# Side-chain changes in a nanobody against a DUF7768 protein

The starting design is a 114-residue nanobody modelled against a DUF7768 domain-containing protein from Alphaproteobacteria, of which the sequence here may be a single domain.

Target sequence: MLVIIESPYKGKVKQNLAYAKKCMFDSLMRGESPFASHLLYTQVLDDAIKKQRTMGMERAFNWYKHADLMAVYIDKGISDGMKRGIEVAEKLGIEMVYRTLNGNSNRR

Starting nanobody: QVQLQESGGGLVQAGGSLRLSCAASGSTFGIDAMGWYRQAPGKQREFVAISIGEKIILAGSVKGRFTISRDNAKNTVYLQMNSLEPEDTAVYYCNVQIGSKRYWGQGTQVTVSA

Backbone model:
């Protein structure tokens, strides 16, 4: 199952990248094949440059049509960047679920 | 497999309140999240609220007016709707998540008259 990982990036970038890595790990432990563009394109593009940030987001959205699921990790809420990804997934008809890293620990 | 039973919809005057309930039964093992969406005539279904773990997310248009809560022992989610406006008129759908899938109720009509 190909899964788009939706989590925050802009703002507290160091903390958000650490969080995104945990979300990626959670997805891998579920047996999924996760993709997180904010762990990939930010290694080669400068997110502080608006044109490069826009480029990275647009190129990431081109992968969305090939995904089976978007997993939205909400421990830190839903940022504006996350809202853009959610809107794209909805427009493409991609199934979507919400998750927390400590989600449902006593309900498993 | 999982069955969702919605209740609490109806006709109410603007400024009024309604409480929606949705009970999940059947194959309820592994429910991660429970929430509410709504669809007005001629519009796309929109997010209203979700409860997952200890987290609650509400749509901006209903924040401060609506409250979501759960009774995990009963696998039941509630939507308390206060200060209702005519723009809140819609079919309200219960939603549960199990694993990588979402399951939907039949919907309950909420009509807010001026």

Residues are numbered sequentially along each chain, without an antibody scheme. All structures and effects on binding come from computation rather than experiment.

The nanobody sits against a strand of the target. In CDR3, Q97 and R102 hydrogen-bond to that strand's backbone, while S100 reaches target M1 and E32. In CDR2, I50 and I52 rest on target Y98, with I52 also meeting target I74, R99 and T100, and K55 bonds to the backbone of target D75. Each design mutates the parent sequence, the best nanobody up to that point.

## Q97I and R102M

Together, Q97I and R102M are expected to reduce affinity. In the parent, Q97 and R102 bond to the backbone of target Y98 and M96 respectively, and the arginine forms a salt bridge with target E95. Neither hydrophobic replacement can supply these interactions, which may explain why no reliable pose emerges.

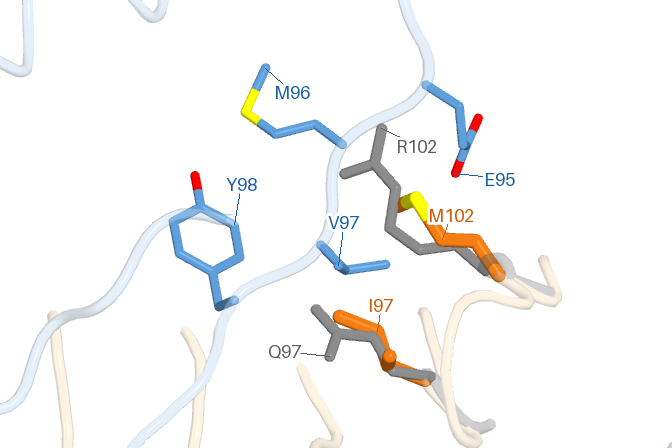
Q97I and R102M overlaid on the parent pose near target E95, M96 and Y98, with old side chains gray, new ones orange and target residues blue. Each close-up shows one of several predicted models, with close polar atoms joined by dashes; a bond that most other predictions lack is treated as absent in the text.

## D32P and G53D

The design carrying D32P and G53D underperforms in silico. Nanobody D32 only grazes target N104, and G53 has no lasting contact, yet the variant cannot be placed confidently. Adding proline and removing glycine both restrict the backbone, so altered loop shapes are a possible cause.

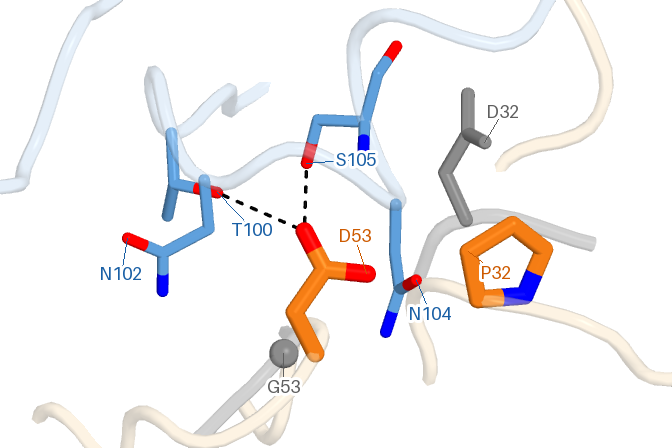
D32P and G53D beside target T100, N102, N104 and S105.

## Q97Y

With Q97Y, predicted affinity falls. The glutamine lies against target V97 and Y98 while bonding to the latter's backbone. Tyrosine leaves the binding mode uncertain, perhaps because its rigid ring cannot put a polar group in the same place.

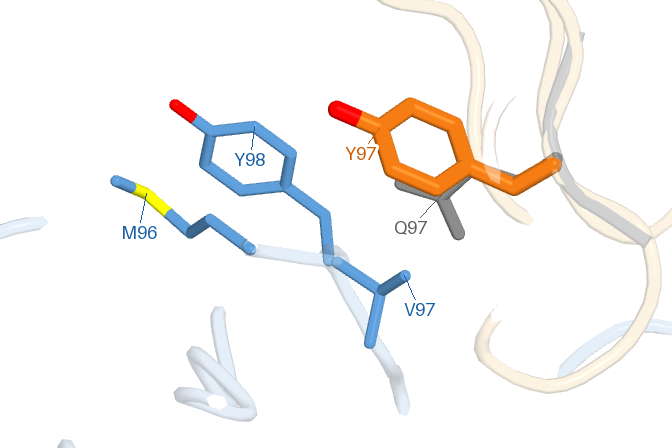
Q97Y overlaid on the parent pose near target M96, V97 and Y98.

## Q97L and R102E

Pairing Q97L with R102E lowers predicted affinity. Leucine lacks the amide that bonds to target Y98, and glutamate brings a negative charge where arginine pairs with target E95. Either change could account for the absence of a convincing complex.

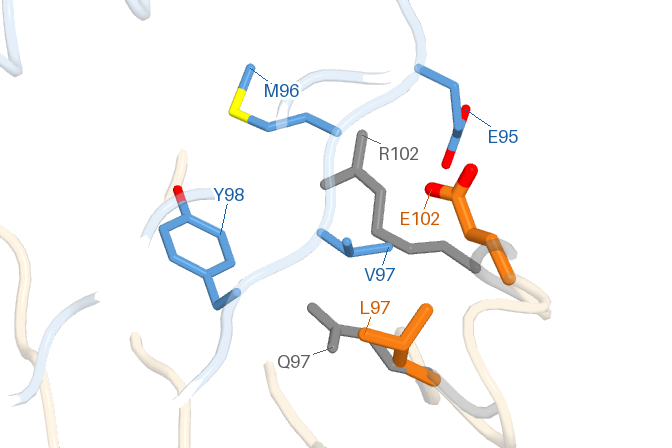
Q97L and R102E on the parent pose, alongside target E95 to Y98.

## I31N

The CDR1 mutation I31N is expected to reduce affinity. The isoleucine makes no persistent contact with the target, so contacts do not explain why the asparagine variant lacks a dependable pose. It may instead support the nanobody's own loop.

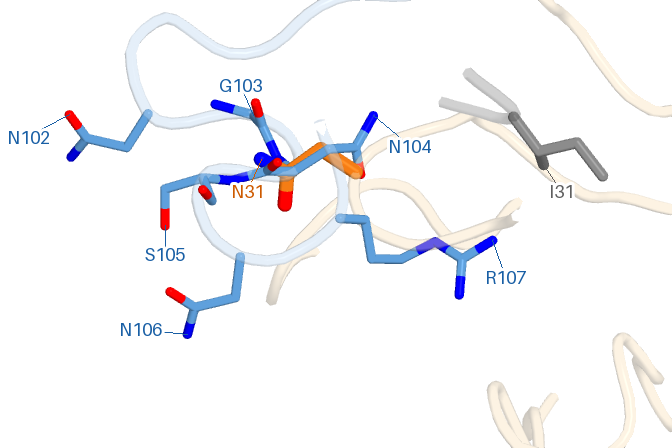
I31N on the parent pose, with target N102 to R107.

## Q97M

Q97M underperforms in silico, and the starting design remains the parent sequence. Methionine resembles glutamine in size and flexibility but cannot reproduce its hydrogen bond to target Y98. The poorly defined complex suggests that filling this space is insufficient.

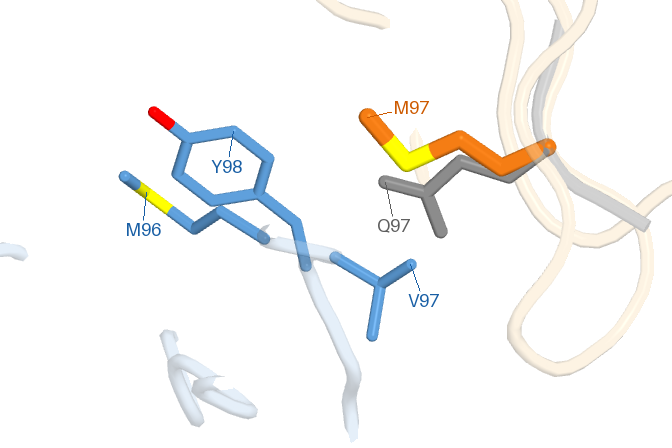
Q97M superimposed on the parent pose beside target M96, V97 and Y98.

## I57A

With I57A, predicted affinity rises, and the mutation is carried forward. This CDR2 isoleucine only brushes target I74 and I78, whereas alanine settles against target loop residues I74, G77 and I78. The smaller side chain plausibly allows a closer approach.

The pose also shifts, bringing in the nanobody framework. Q44 bonds to the backbone of target E87 and leans on target K91, while E46 forms a salt bridge with target K83. Nanobody K55 gives up its backbone bond to target D75. In this new parent, K55 forms a salt bridge with that aspartate, and R102 pairs with target E90 instead of E95.

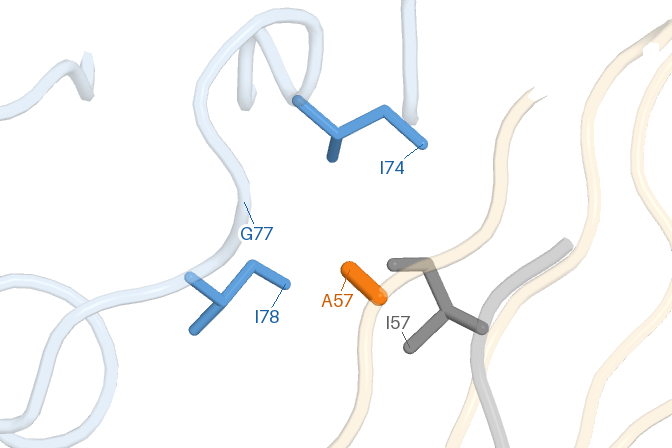
I57A beside target I74, G77 and I78.

## E54D

E54D leaves predicted affinity about the same and is not retained. Neither acid engages the target steadily from this CDR2 position. Nanobody Q44 loses its packing against target K91, apparently at little cost.

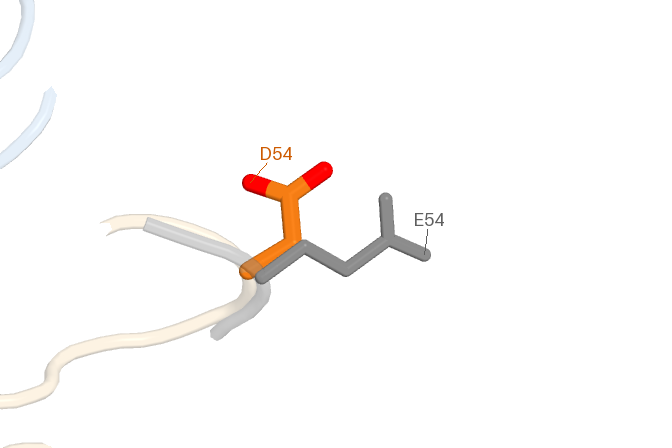
E54D, with no target residue close enough to draw.

## S100Q and R102Y

Predicted affinity falls sharply when S100Q and R102Y are combined. Nanobody S100 now only skims target L69, E95 and V97, while R102 engages both target E90 and the M96 backbone. The variant has no trustworthy pose. Losing the arginine is a likely cause, though this design cannot separate the mutations.

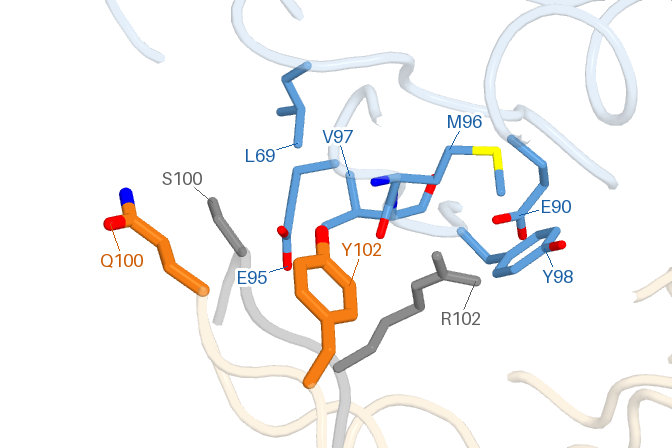
S100Q and R102Y on the parent pose near target L69, E90, E95 and M96.

## A57W and S100L

A57W with S100L underperforms by a wide margin in silico. No clear binding mode remains. Tryptophan probably crowds target I74, G77 and I78, where alanine fits closely, but leucine in place of the lightly engaged serine may also contribute.

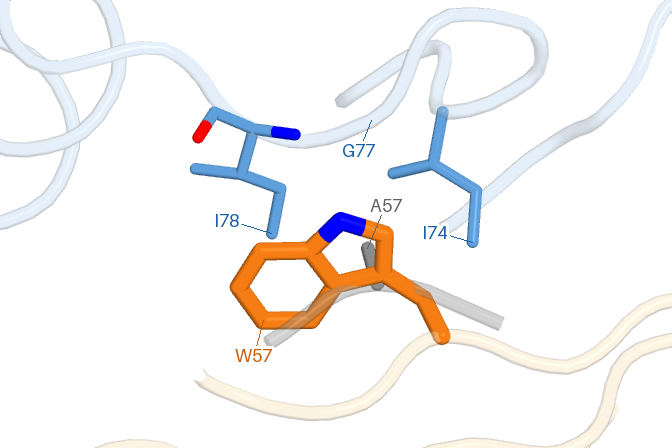
A57W beside target I74, G77 and I78.

## K101N

K101N is expected to reduce affinity greatly. This CDR3 lysine makes only glancing contact with target E95, too little to explain why the variant cannot be positioned reliably. Its charge or its influence on loop shape may matter.

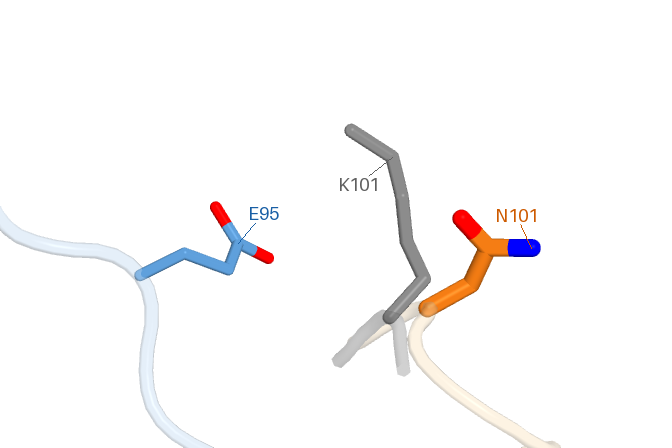
K101N overlaid on the parent pose near target E95.

## Q97K

For Q97K, predicted affinity falls steeply. The glutamine's contacts with target V97 and Y98 give way to an uncertain complex. Lysine can donate hydrogen bonds, so the site seems to require the geometry or neutrality of the amide as well.

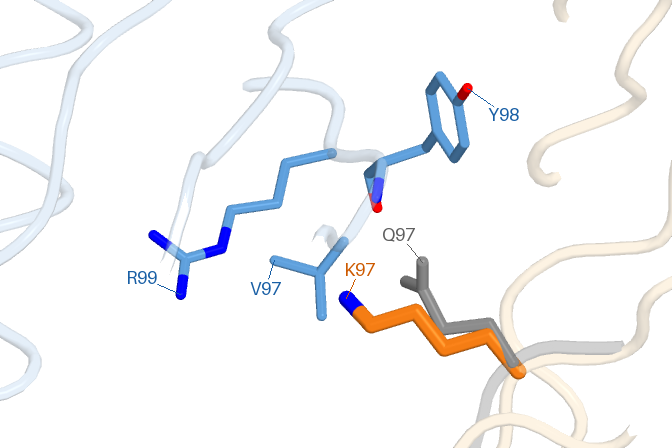
Q97K on the parent pose beside target V97, Y98 and R99.

## R102Y

Alone, R102Y strongly underperforms in silico. Tyrosine cannot form the salt bridge to target E90 and is unlikely to preserve the backbone bond to target M96, and no credible pose results. This mutation is therefore enough to cause a large predicted loss without S100Q.

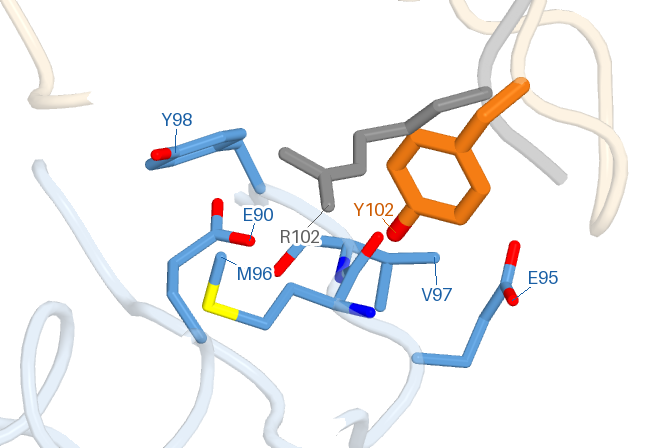
R102Y on the parent pose near target E90, E95 and M96.

## K55N

K55N is expected to reduce affinity. Asparagine keeps the lysine's packing against target T100 but loses its salt bridge to target D75. Nanobody Q44 also leaves target K91, but since E54D tolerates that loss, the missing charge pair is the likelier explanation.

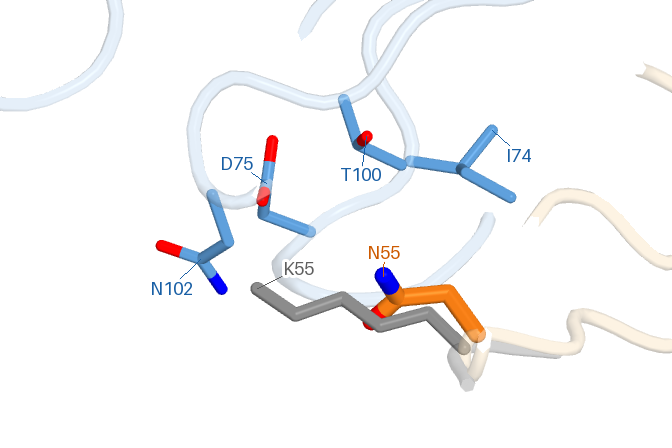
K55N with target I74, D75, T100 and N102.

## Q97W

Q97W brings a large fall in predicted affinity. A bulky indole replaces the amide bonded to target Y98, and the nanobody's placement becomes doubtful. As with the other replacements here, the likely problem is a failure to reproduce glutamine's fit to the strand backbone.

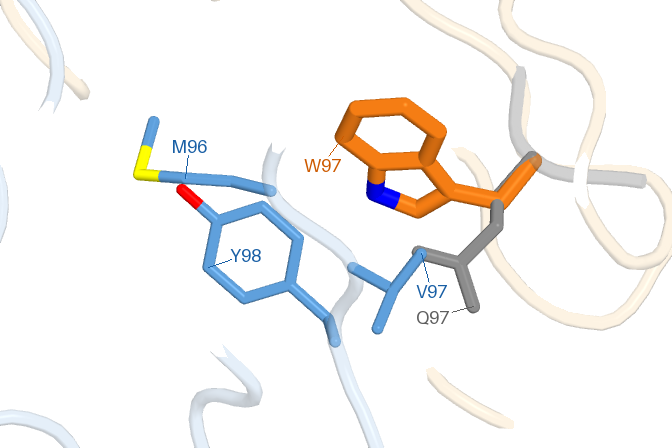
Q97W superimposed on the parent pose near target M96, V97 and Y98.

## I52V

I52V outperforms the parent sequence in silico and is kept alongside I57A. In the shifted pose, the isoleucine contacts target I74 and R99. Valine keeps these and adds target Y98 and T100, suggesting that a branched side chain one carbon smaller seats more snugly.

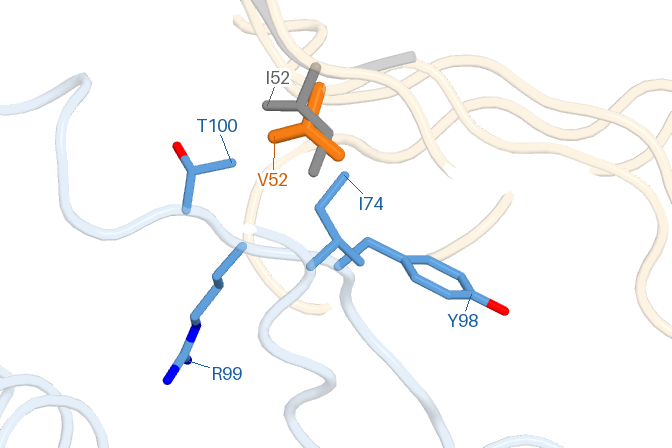
I52V among target I74, Y98, R99 and T100.

## I56A and S100Y

I56A and S100Y together are expected to enhance affinity, and both are retained. Nanobody position 56 hardly meets target I74 before or after. At position 100, the serine's faint contacts become tyrosine packing against target M1, E32 and L69, with a hydrogen bond to E32. Nanobody K55 also gains packing against target D75. The contacts point toward the tyrosine's longer reach, but neither mutation is tested alone.

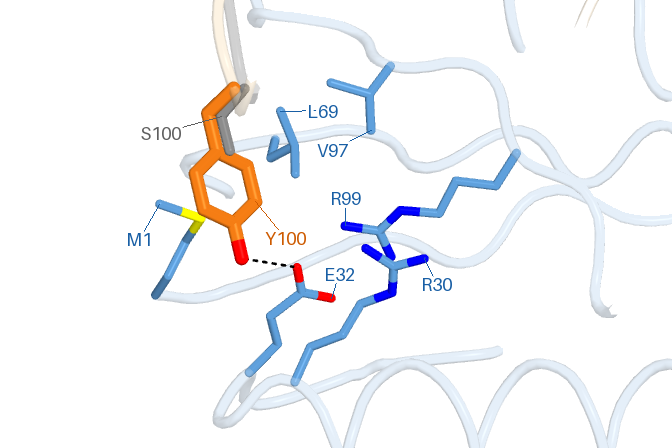
S100Y near target M1, R30, E32 and L69.

## The design with I52V, I56A, I57A and S100Y

The best design overall carries these four mutations. It far outperforms the starting nanobody in silico, although its interface is predicted with only moderate confidence.

Final nanobody: QVQLQESGGGLVQAGGSLRLSCAASGSTFGIDAMGWYRQAPGKQREFVAISVGEKAALAGSVKGRFTISRDNAKNTVYLQMNSLEPEDTAVYYCNVQIGYKRYWGQGTQVTVSA

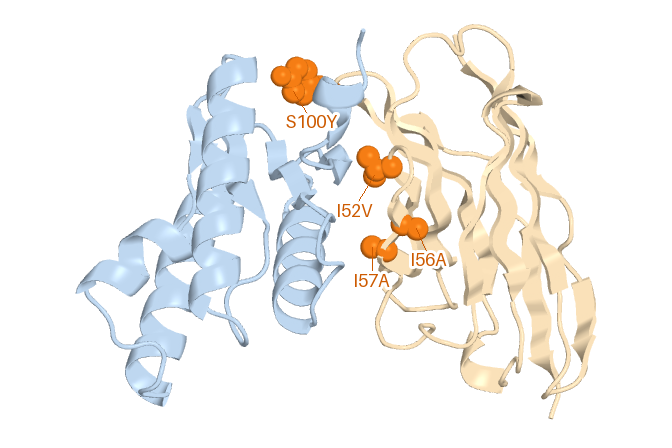
The whole final complex, with the target pale blue, the nanobody pale orange and side chains that differ from the start as orange spheres.

## What the target wants from a binder

The predictions favor polar side chains that bond to the target's strand backbone: glutamine at nanobody position 97 for target Y98, and arginine at 102 for target M96, with a salt bridge to target E90. They also favor lysine at 55, opposite target D75. Tyrosine at 100 suits the patch around target M1, E32 and L69, at least when accompanied by alanine at 56.

Around target I74, compact hydrophobic residues fare best, namely valine at 52 and alanine at 57. Unmutated nanobody residues complete the modelled interface, though their importance is untested. F47 and I50 rest on target Y98, Y37 bonds to target E90 and Y98, Q44 bonds to the backbone of target E87, and E46 and A59 meet target K83.

The predictions argue against replacing nanobody Q97, removing the positive side chains at 55 or 102, or placing bulk at 57. They also counsel care at nanobody I31 and K101 and the D32 and G53 pair, where mutations lower predicted affinity despite little direct contact with the target.